Designing a Small Binder for a LysM Domain

An arginine on one of the target's helices meets two aspartates and a tyrosine of the starting binder, in a site that mixes charged side chains with exposed leucines. The target is a LysM domain-containing protein from Dysgonomonadaceae, and the binder is an 86-residue helical miniprotein. All structures and effects described here come from computation, and none from experiment.

Target sequence: MEPVTPPVPHQEIKTVVLSEGKTLRLLALDLWGNREFWVYIYLANKDKIPNPNRVPSGTTLVLPEKSAYPINAADPHSVAKAKSLGDEVLRAF

Starting binder: SKVSERKLVLAYKRLKRVYKTDPKEAAYAIYYFIDILYQYAAEKGSKRILSLAKELDDLLDILSIEEMPKRDEKSLKELGIEVDDD

Co-folded model of the target and the binder:
């Protein structure tokens, strides 16, 4: 008798290789409609990104699901929260 | 890799080229130039250049960029995003 485990009903891991001419901020703009959401990409990858303003082309980035963070480009509170968090992150550099 | 002054100049030349021929791409070119300033600041360890880049970024956020190209909904594949469901 083999145990039957239901599949984990969850998010696919999505990745991107950062191409020439792209930045975390441009990627956030393309994905989620606002540059300030770059911080959530950084947090998902911070172990391999020593400085969020210096991410080389060719870096493989894990993309968090939009639902994992309060991402809503149409909501000023969401954007302000991302901006505040991004400012806090940048103070460390 | 390091950002050089040449990369800043090339980003500015790109902006000048697209500004006259593709106004929708001009906003993205401005954003890219700002992002290269961020990278240059990181390379130099310069808090002053970082502050300048942030001030420019914030200024553009305050200004209405209604001519900025609206991105169509695109598949993740069209954006170059790979799905790894291992």
């Amino acid at each position: 008798m083999e145990p039957v485990t239901p599949p984990v009903p969850h998010q696919e891991i999505k990745t991107v290789v950062l191409s020439e001419g792209k930045t975390l901020r441009l990627l956030a703009l393309d994905l989620w409609g606002n540059r300030e959401f770059w911080v959530y990409i950084y947090l998902a990858n911070k172990d391999k990104i020593p400085n969020p303003n210096r991410v080389p082309s060719g870096t493989t980035l894990v993309l968090p699901e939009k639902s994992a963070y309060p991402i809503n480009a149409a909501d000023p509170h969401s954007v302000a929260k991302a901006k505040s968090l991004g400012d806090e992150v940048l103070r460390a550099f | 890799s390091k950002v050089s002054e040449r990369k800043l100049v090339l980003a500015y030349k790109r902006l000048k080229r697209v500004y006259k021929t593709d106004p929708k791409e001009a906003a993205y070119a401005i954003y890219y130039f700002i992002d290269i300033l961020y990278q240059y600041a990181a390379e130099k360890g310069s808090k002053r250049i970082l502050s300048l880049a942030k001030e420019l970024d914030d200024l553009l956020d305050i200004l209405s960029i209604e001519e900025m190209p609206k991105r169509d909904e695109k598949s993740l594949k069209e954006l170059g995003i790979e799905v790894d469901d291992d």

The binder's second helix lays Tyr28, Tyr31, Tyr32, Asp35, Tyr38 and Ala42 across the target, while its third helix supplies charged residues. Each round mutates the template, meaning the best binder so far.

Round 1. Is the D72A/S75T variant predicted to bind worse than the template?

Result: No, better, and it becomes the template. Both positions lie in the binder's fourth helix, and neither holds a steady target contact before or after. The pose shifts, and binder Tyr32 loses its packing against target Gly21, Thr23 and Leu26. These contacts do not explain the gain.

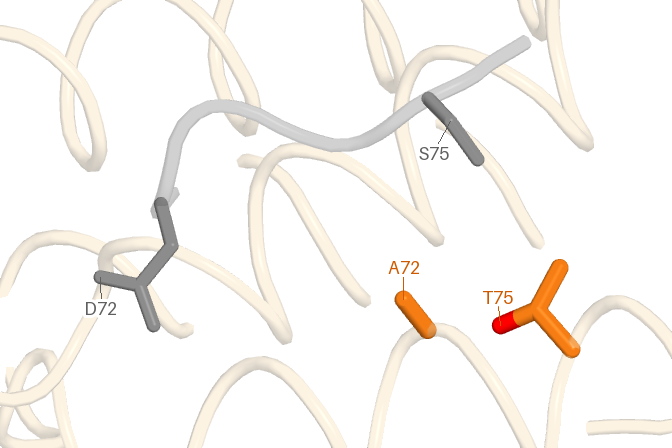
D72A and S75T, with the old binder laid onto the new pose, have no target residue near enough to draw; close-ups show old side chains in gray, new ones in orange and target residues in blue. In every panel, a dashed line is a polar contact in that particular model; the text goes by what most predictions agree on, which may be fewer bonds.

Round 2. Would swapping the template for the D35L/D58Q variant improve predicted binding?

Result: No, it is a large setback, with no reliable pose. In the template, binder Asp35 hydrogen-bonds to target Thr23, rests against Thr23 and Arg25, and forms a salt bridge with Arg35. Binder Asp58 pairs with target Lys83, though it also lies near the like-charged Glu36. Two salt bridges are given up together, so the blame cannot be divided.

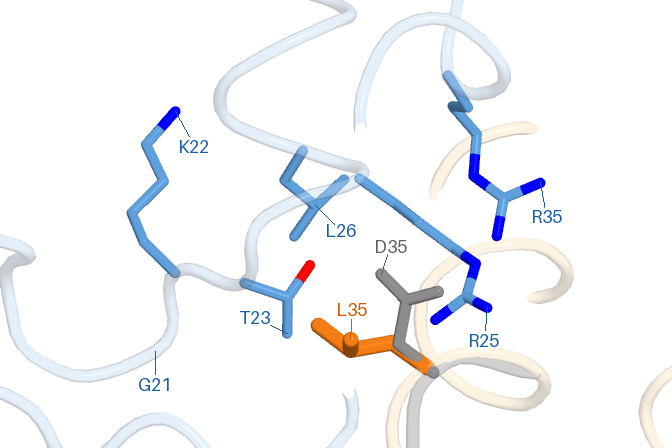
D35L, laid onto the earlier pose, with target Thr23, Arg25 and Arg35.

Round 3. Up, down or flat: how does A42N affect predicted binding?

Result: Sharply down. Binder Ala42, on the second helix, nestles against target Asn53 and Arg54, and with asparagine the complex can no longer be modelled with confidence. The spot probably suits a small methyl group better than a longer, polar side chain.

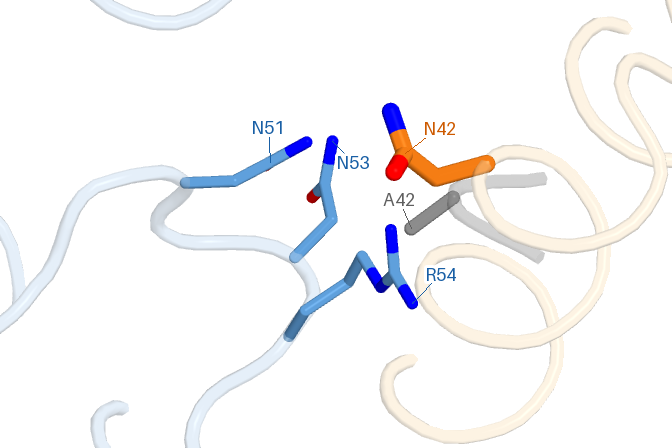
A42N with target Asn51, Asn53 and Arg54.

Round 4. Is the D35L variant expected to bind worse than the template?

Result: Yes, far worse, and no convincing pose emerges. This mutation alone is enough to reproduce the outcome of round 2. Leucine is close to aspartate in size, but it can neither accept a hydrogen bond from target Thr23 nor pair with Arg35, which suggests that the carboxylate is what counts.

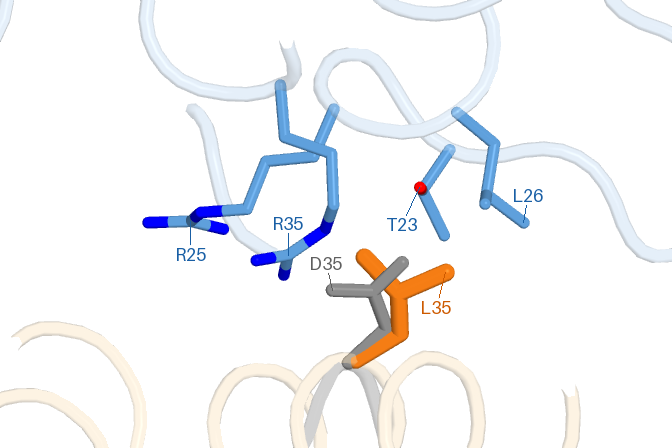
D35L, laid onto the earlier pose, with target Thr23, Arg25, Leu26 and Arg35.

Round 5. Would trading the template for Q39K/D58I improve the computed binding?

Result: No, it is a severe setback that leaves the pose uncertain. Binder Gln39 only grazes target Asn53, and a lysine there may bring positive charge near target Arg54. Isoleucine at binder position 58 cannot form the salt bridge to target Lys83. Either mutation could be responsible.

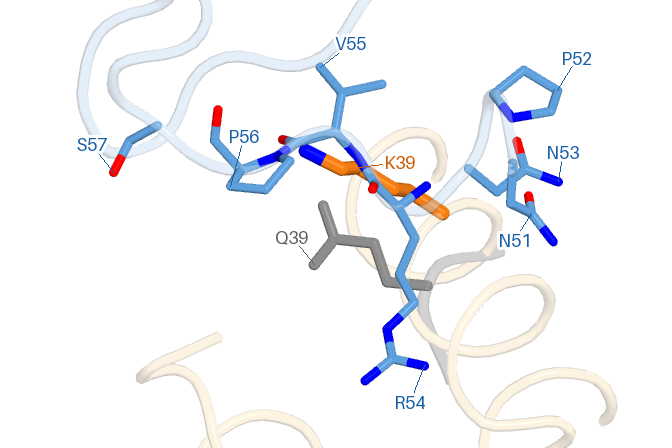
Q39K, laid onto the earlier pose, with target Asn53, Arg54 and their neighbours.

Round 6. Does E82K move predicted binding up, down or leave it flat?

Result: Up, and the mutation joins the template. Position 82 sits in the binder's tail. Its backbone hydrogen-bonds to target Thr15 in the starting design, but by this round neither glutamate nor lysine keeps a steady contact. The charge reversal helps for reasons the contacts do not reveal.

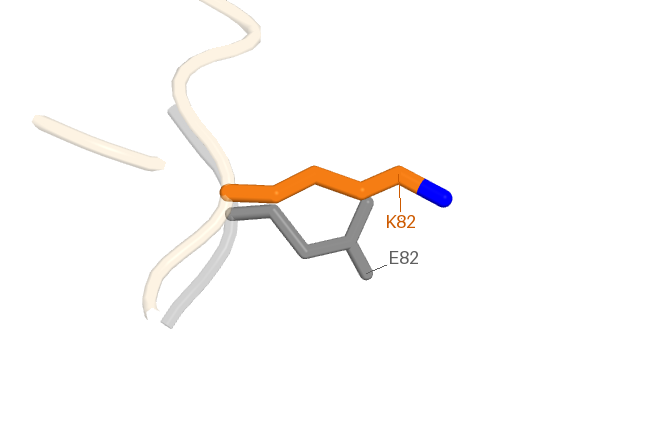
E82K, with no target residue near enough to draw.

Round 7. Is the E43N/L50F variant modelled as a worse binder than the template?

Result: No, they are comparable, and the template stays. Binder Glu43 just brushes target Arg54, whereas asparagine hydrogen-bonds to it. Binder Leu50 skims target Asn53, Leu90 and Phe93, whereas phenylalanine packs against Leu90. The binder's tyrosines also gain packing on target Leu26 and Gly21, but binder Lys47 loses its hydrogen bonds to the backbone of target Arg91 and Phe93. Gains and losses may cancel.

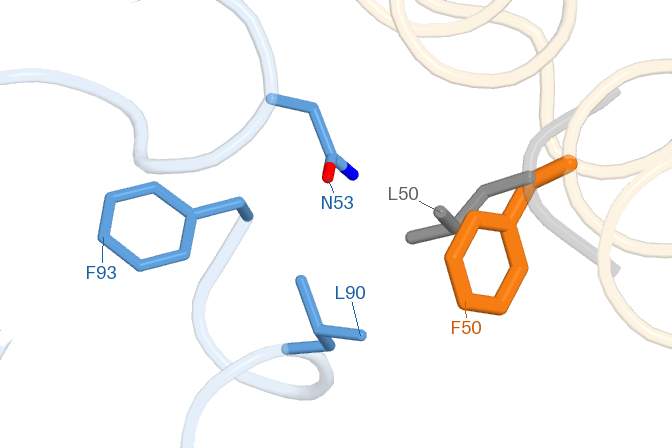
L50F with target Asn53, Leu90 and Phe93.

Round 8. Would replacing the template with Y28H/A42L improve predicted binding?

Result: No, it is a major step back. Binder Tyr28 packs against target Leu29, which the smaller histidine scarcely reaches. Leucine at 42 touches target Asn51 as well as Asn53 and Arg54, but binder Asp35 switches its salt bridge from target Arg35 to Arg25, and the Lys47 hydrogen bonds disappear. Extra bulk at 42 may unseat the helix, though the histidine could contribute too.

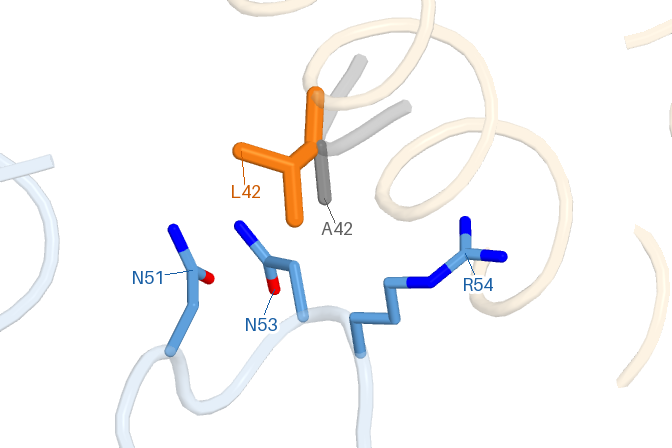
A42L with target Asn51, Asn53 and Arg54.

Round 9. Up, down or flat: what does Y31F/Q39M do to computed binding?

Result: Down. Phenylalanine at binder position 31 lies against target Leu29 and Arg35 just as tyrosine does, and methionine at 39 grazes target Asn53 just as glutamine does. Both mutations remove polar groups, but the unchanged contacts leave the decline unexplained.

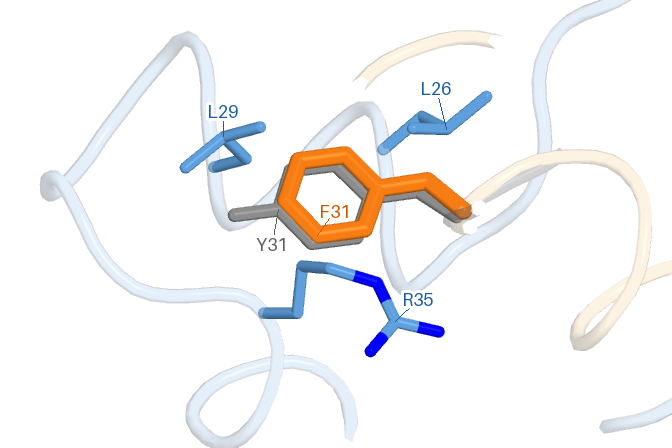
Y31F with target Leu26, Leu29 and Arg35.

Round 10. Is the D58Y variant predicted to bind worse than the template?

Result: Yes, much worse, with no dependable pose. A bulky, neutral ring replaces the third-helix aspartate that pairs with target Lys83. Losing that salt bridge is a likely cause, consistent with the glutamine and isoleucine variants, though crowding may add to it.

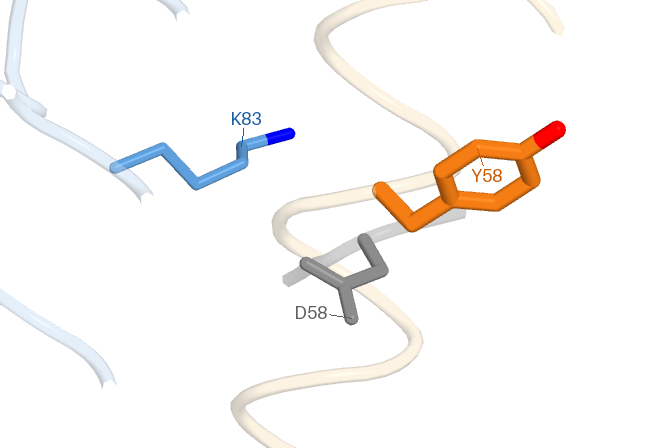
D58Y, laid onto the earlier pose, with target Lys83.

Round 11. Would swapping the template for Y38T/A42H improve the expected binding?

Result: No, it is a large setback. Binder Tyr38 lies against target Arg25 and Asn53, while the short threonine makes no lasting contact. Histidine at 42 keeps target Asn53 but loses Arg54. The pose shifts: binder Tyr28 gains a hydrogen bond to target Asp30, but the Lys47 bonds and the salt bridge from binder Lys54 to target Asp87 are lost. Neither mutation can be singled out.

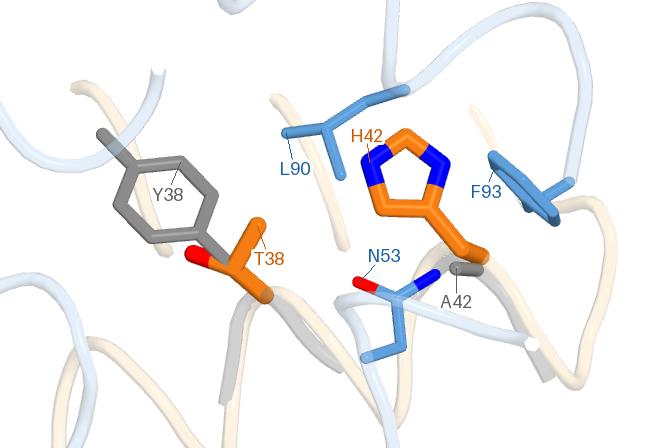
Y38T and A42H, with the old binder laid onto the new pose, beside target Asn53, Leu90 and Phe93.

Round 12. Does Y32R/I34Y send predicted binding up, down or leave it flat?

Result: Far down, and no trustworthy pose is found. Binder Tyr32 and Ile34 only lightly touch target Gly21 and Arg35, respectively. Such slight contacts explain little, but added positive charge or a bulky ring might disturb the neighbouring interactions of binder Asp35.

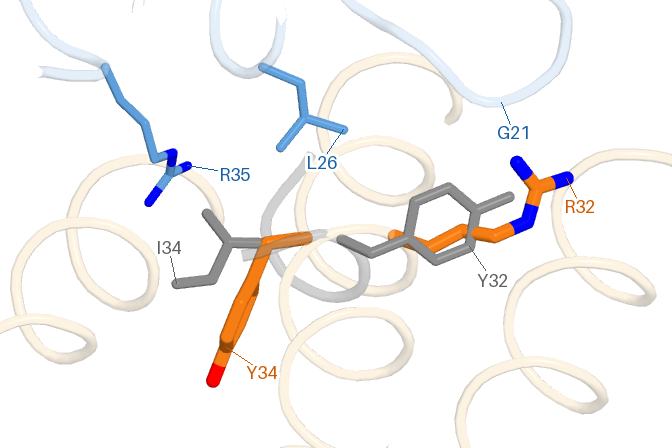
Y32R and I34Y with target Gly21, Leu26 and Arg35.

Round 13. Is the Y28R/L50S variant expected to bind worse than the template?

Result: Yes, by a wide margin. Arginine at binder position 28 trades packing on target Leu29 for a salt bridge with Asp30. Serine at 50 gives up leucine's light contacts with target Asn53, Leu90 and Phe93, and the Lys47 hydrogen bonds go as well. The new salt bridge apparently cannot make up for these losses.

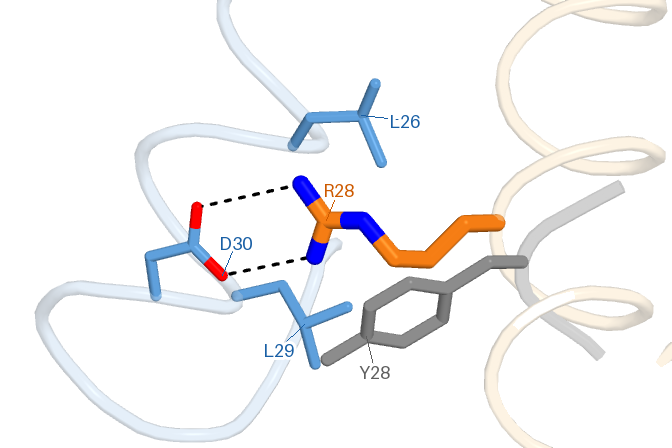
Y28R with target Leu26, Leu29 and Asp30.

Round 14. Would exchanging the template for K47L improve modelled binding?

Result: No, it is a steep setback. Binder Lys47, on the third helix, hydrogen-bonds to the backbone of target Arg91 and Phe93 and packs against Phe93, the end of the target chain. Leucine has no amino group to donate such bonds and keeps no steady contact. New target contacts from binder Tyr28 and Tyr32 do not compensate. The lysine seems to be an anchor, although round 7 shows that its hydrogen bonds can be lost without a net cost.

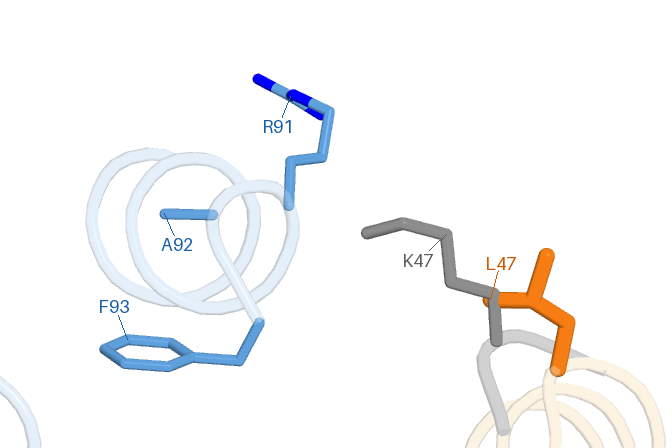
K47L with target Arg91, Ala92 and Phe93.

Round 15. Up, down or flat: how does A42Y/D61Q affect predicted binding?

Result: Sharply down. Tyrosine at binder position 42 meets target Asn51 and Arg54 but leaves Asn53. Glutamine at 61 abandons the aspartate's salt bridge to target Lys83. The binder's Lys47 hydrogen bonds and Lys54 salt bridge also vanish. The outcome fits limited room at 42, but the lost charge at 61 may matter too.

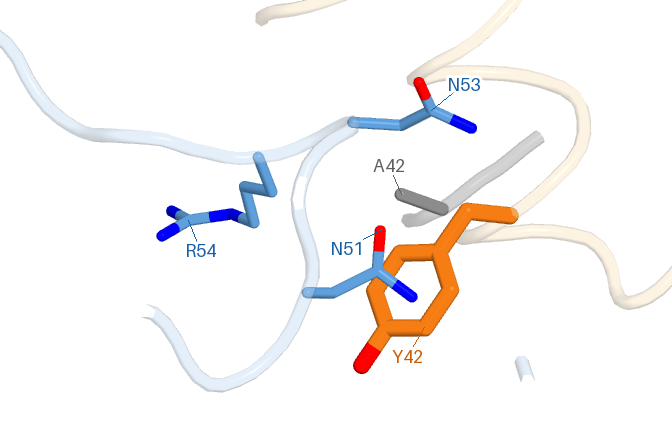
A42Y with target Asn51, Asn53 and Arg54.

Round 16. Is the Y38F/D58G variant computed to bind worse than the template?

Result: Yes, far worse. Phenylalanine at binder position 38 preserves the packing on target Arg25 and Asn53. Glycine at 58 loses target Lys83 and may loosen the third helix, whose Lys47 and Lys54 also lose their polar bonds to the target. A new salt bridge from binder Lys7 to target Glu20 does not rescue it. Given round 10, D58G is the likelier cause, although it is not tested alone.

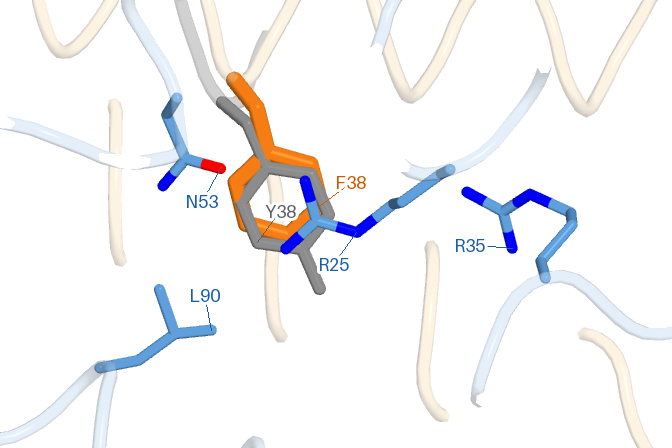
Y38F with target Arg25, Arg35, Asn53 and Leu90.

Round 17. Would swapping the template for Y31D/D35M improve predicted binding?

Result: No, it is a large setback, and the binder finds no credible pose. Aspartate at 31 removes the ring that covers target Leu29 and Arg35. Methionine at 35, like leucine earlier, lacks the carboxylate for target Thr23 and Arg35. A new acid one helical turn away does not appear to stand in for it.

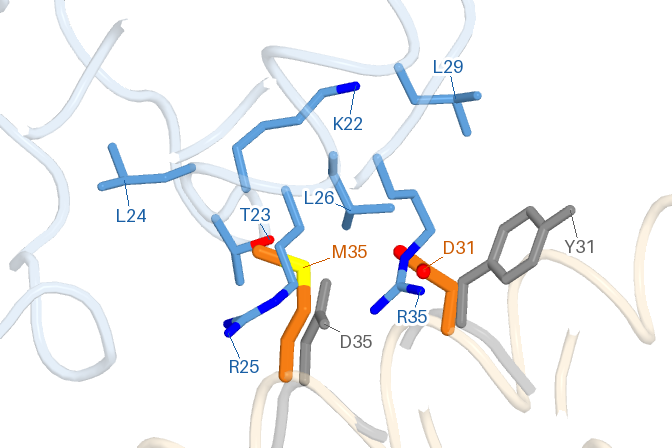
Y31D and D35M, laid onto the earlier pose, with target Thr23, Arg25, Leu29 and Arg35.

Round 18. Does E5R/Q39E move predicted binding up, down or leave it flat?

Result: Up, and both mutations enter the template. Position 5, on the binder's first helix, has no steady target contact in either form. Glutamate at 39 exchanges a glancing touch on target Asn53 for packing against Arg54, which binder Glu43 now joins. Binder Tyr28 and Tyr32 gain packing on target Leu26 and Gly21. An acid near Arg54 is plausibly favorable and would fit the poorer variants carrying lysine or methionine at 39, but no salt bridge appears and neither mutation is isolated.

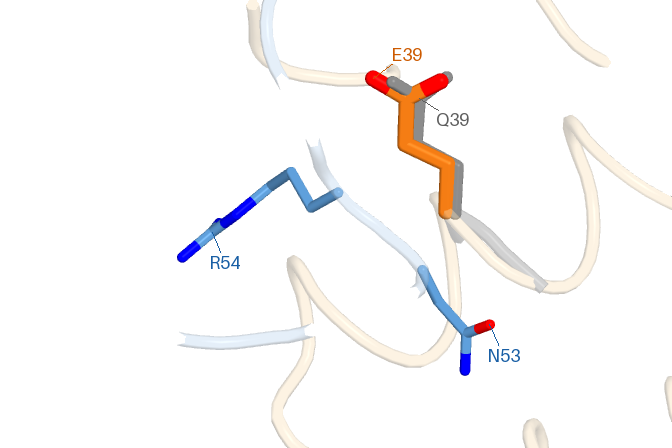
Q39E with target Asn53 and Arg54.

The best design overall carries E5R, Q39E, D72A, S75T and E82K. It is predicted to bind far better than the starting design, with a confidently modelled interface.

Final binder: SKVSRRKLVLAYKRLKRVYKTDPKEAAYAIYYFIDILYEYAAEKGSKRILSLAKELDDLLDILSIEEMPKRAEKTLKELGIKVDDD

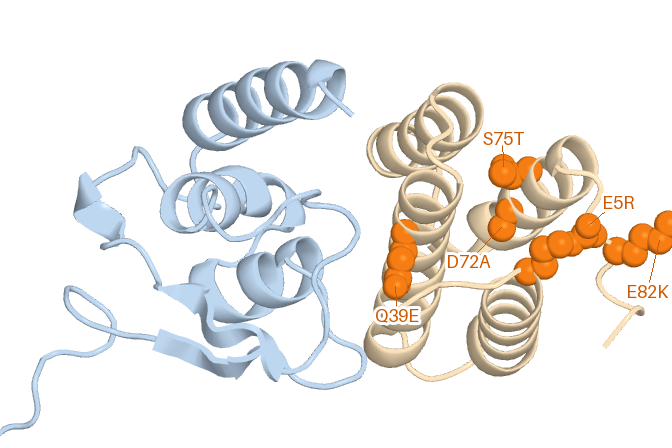
The whole final complex, with the target pale blue, the binder pale orange and side chains that differ from the start as orange spheres.

The predictions favor a binder that meets this target's positive charges with acids. Single mutations give the clearest support for Asp35 facing target Thr23 and Arg35, Asp58 facing target Lys83, Lys47 reaching the backbone at the target's end, and a small Ala42 against target Asn53 and Arg54. Binder Asp57, Asp61 and Lys54 add modelled salt bridges, to target Arg25 and Arg35, Lys83, and Asp87, respectively, but none is tested alone.

With less certainty, the predictions favor tyrosines at binder positions 28, 31, 32 and 38, covering target Leu26, Leu29, Gly21 and the arginine side chains, and a glutamate at 39 beside target Arg54. They argue against neutral replacements at 35 and 58, larger residues at 42, leucine at 47, and trading the aromatic rings for small or charged side chains. Each improvement includes a mutation with no steady target contact, so positions outside the interface are worth exploring while these anchors stay in place.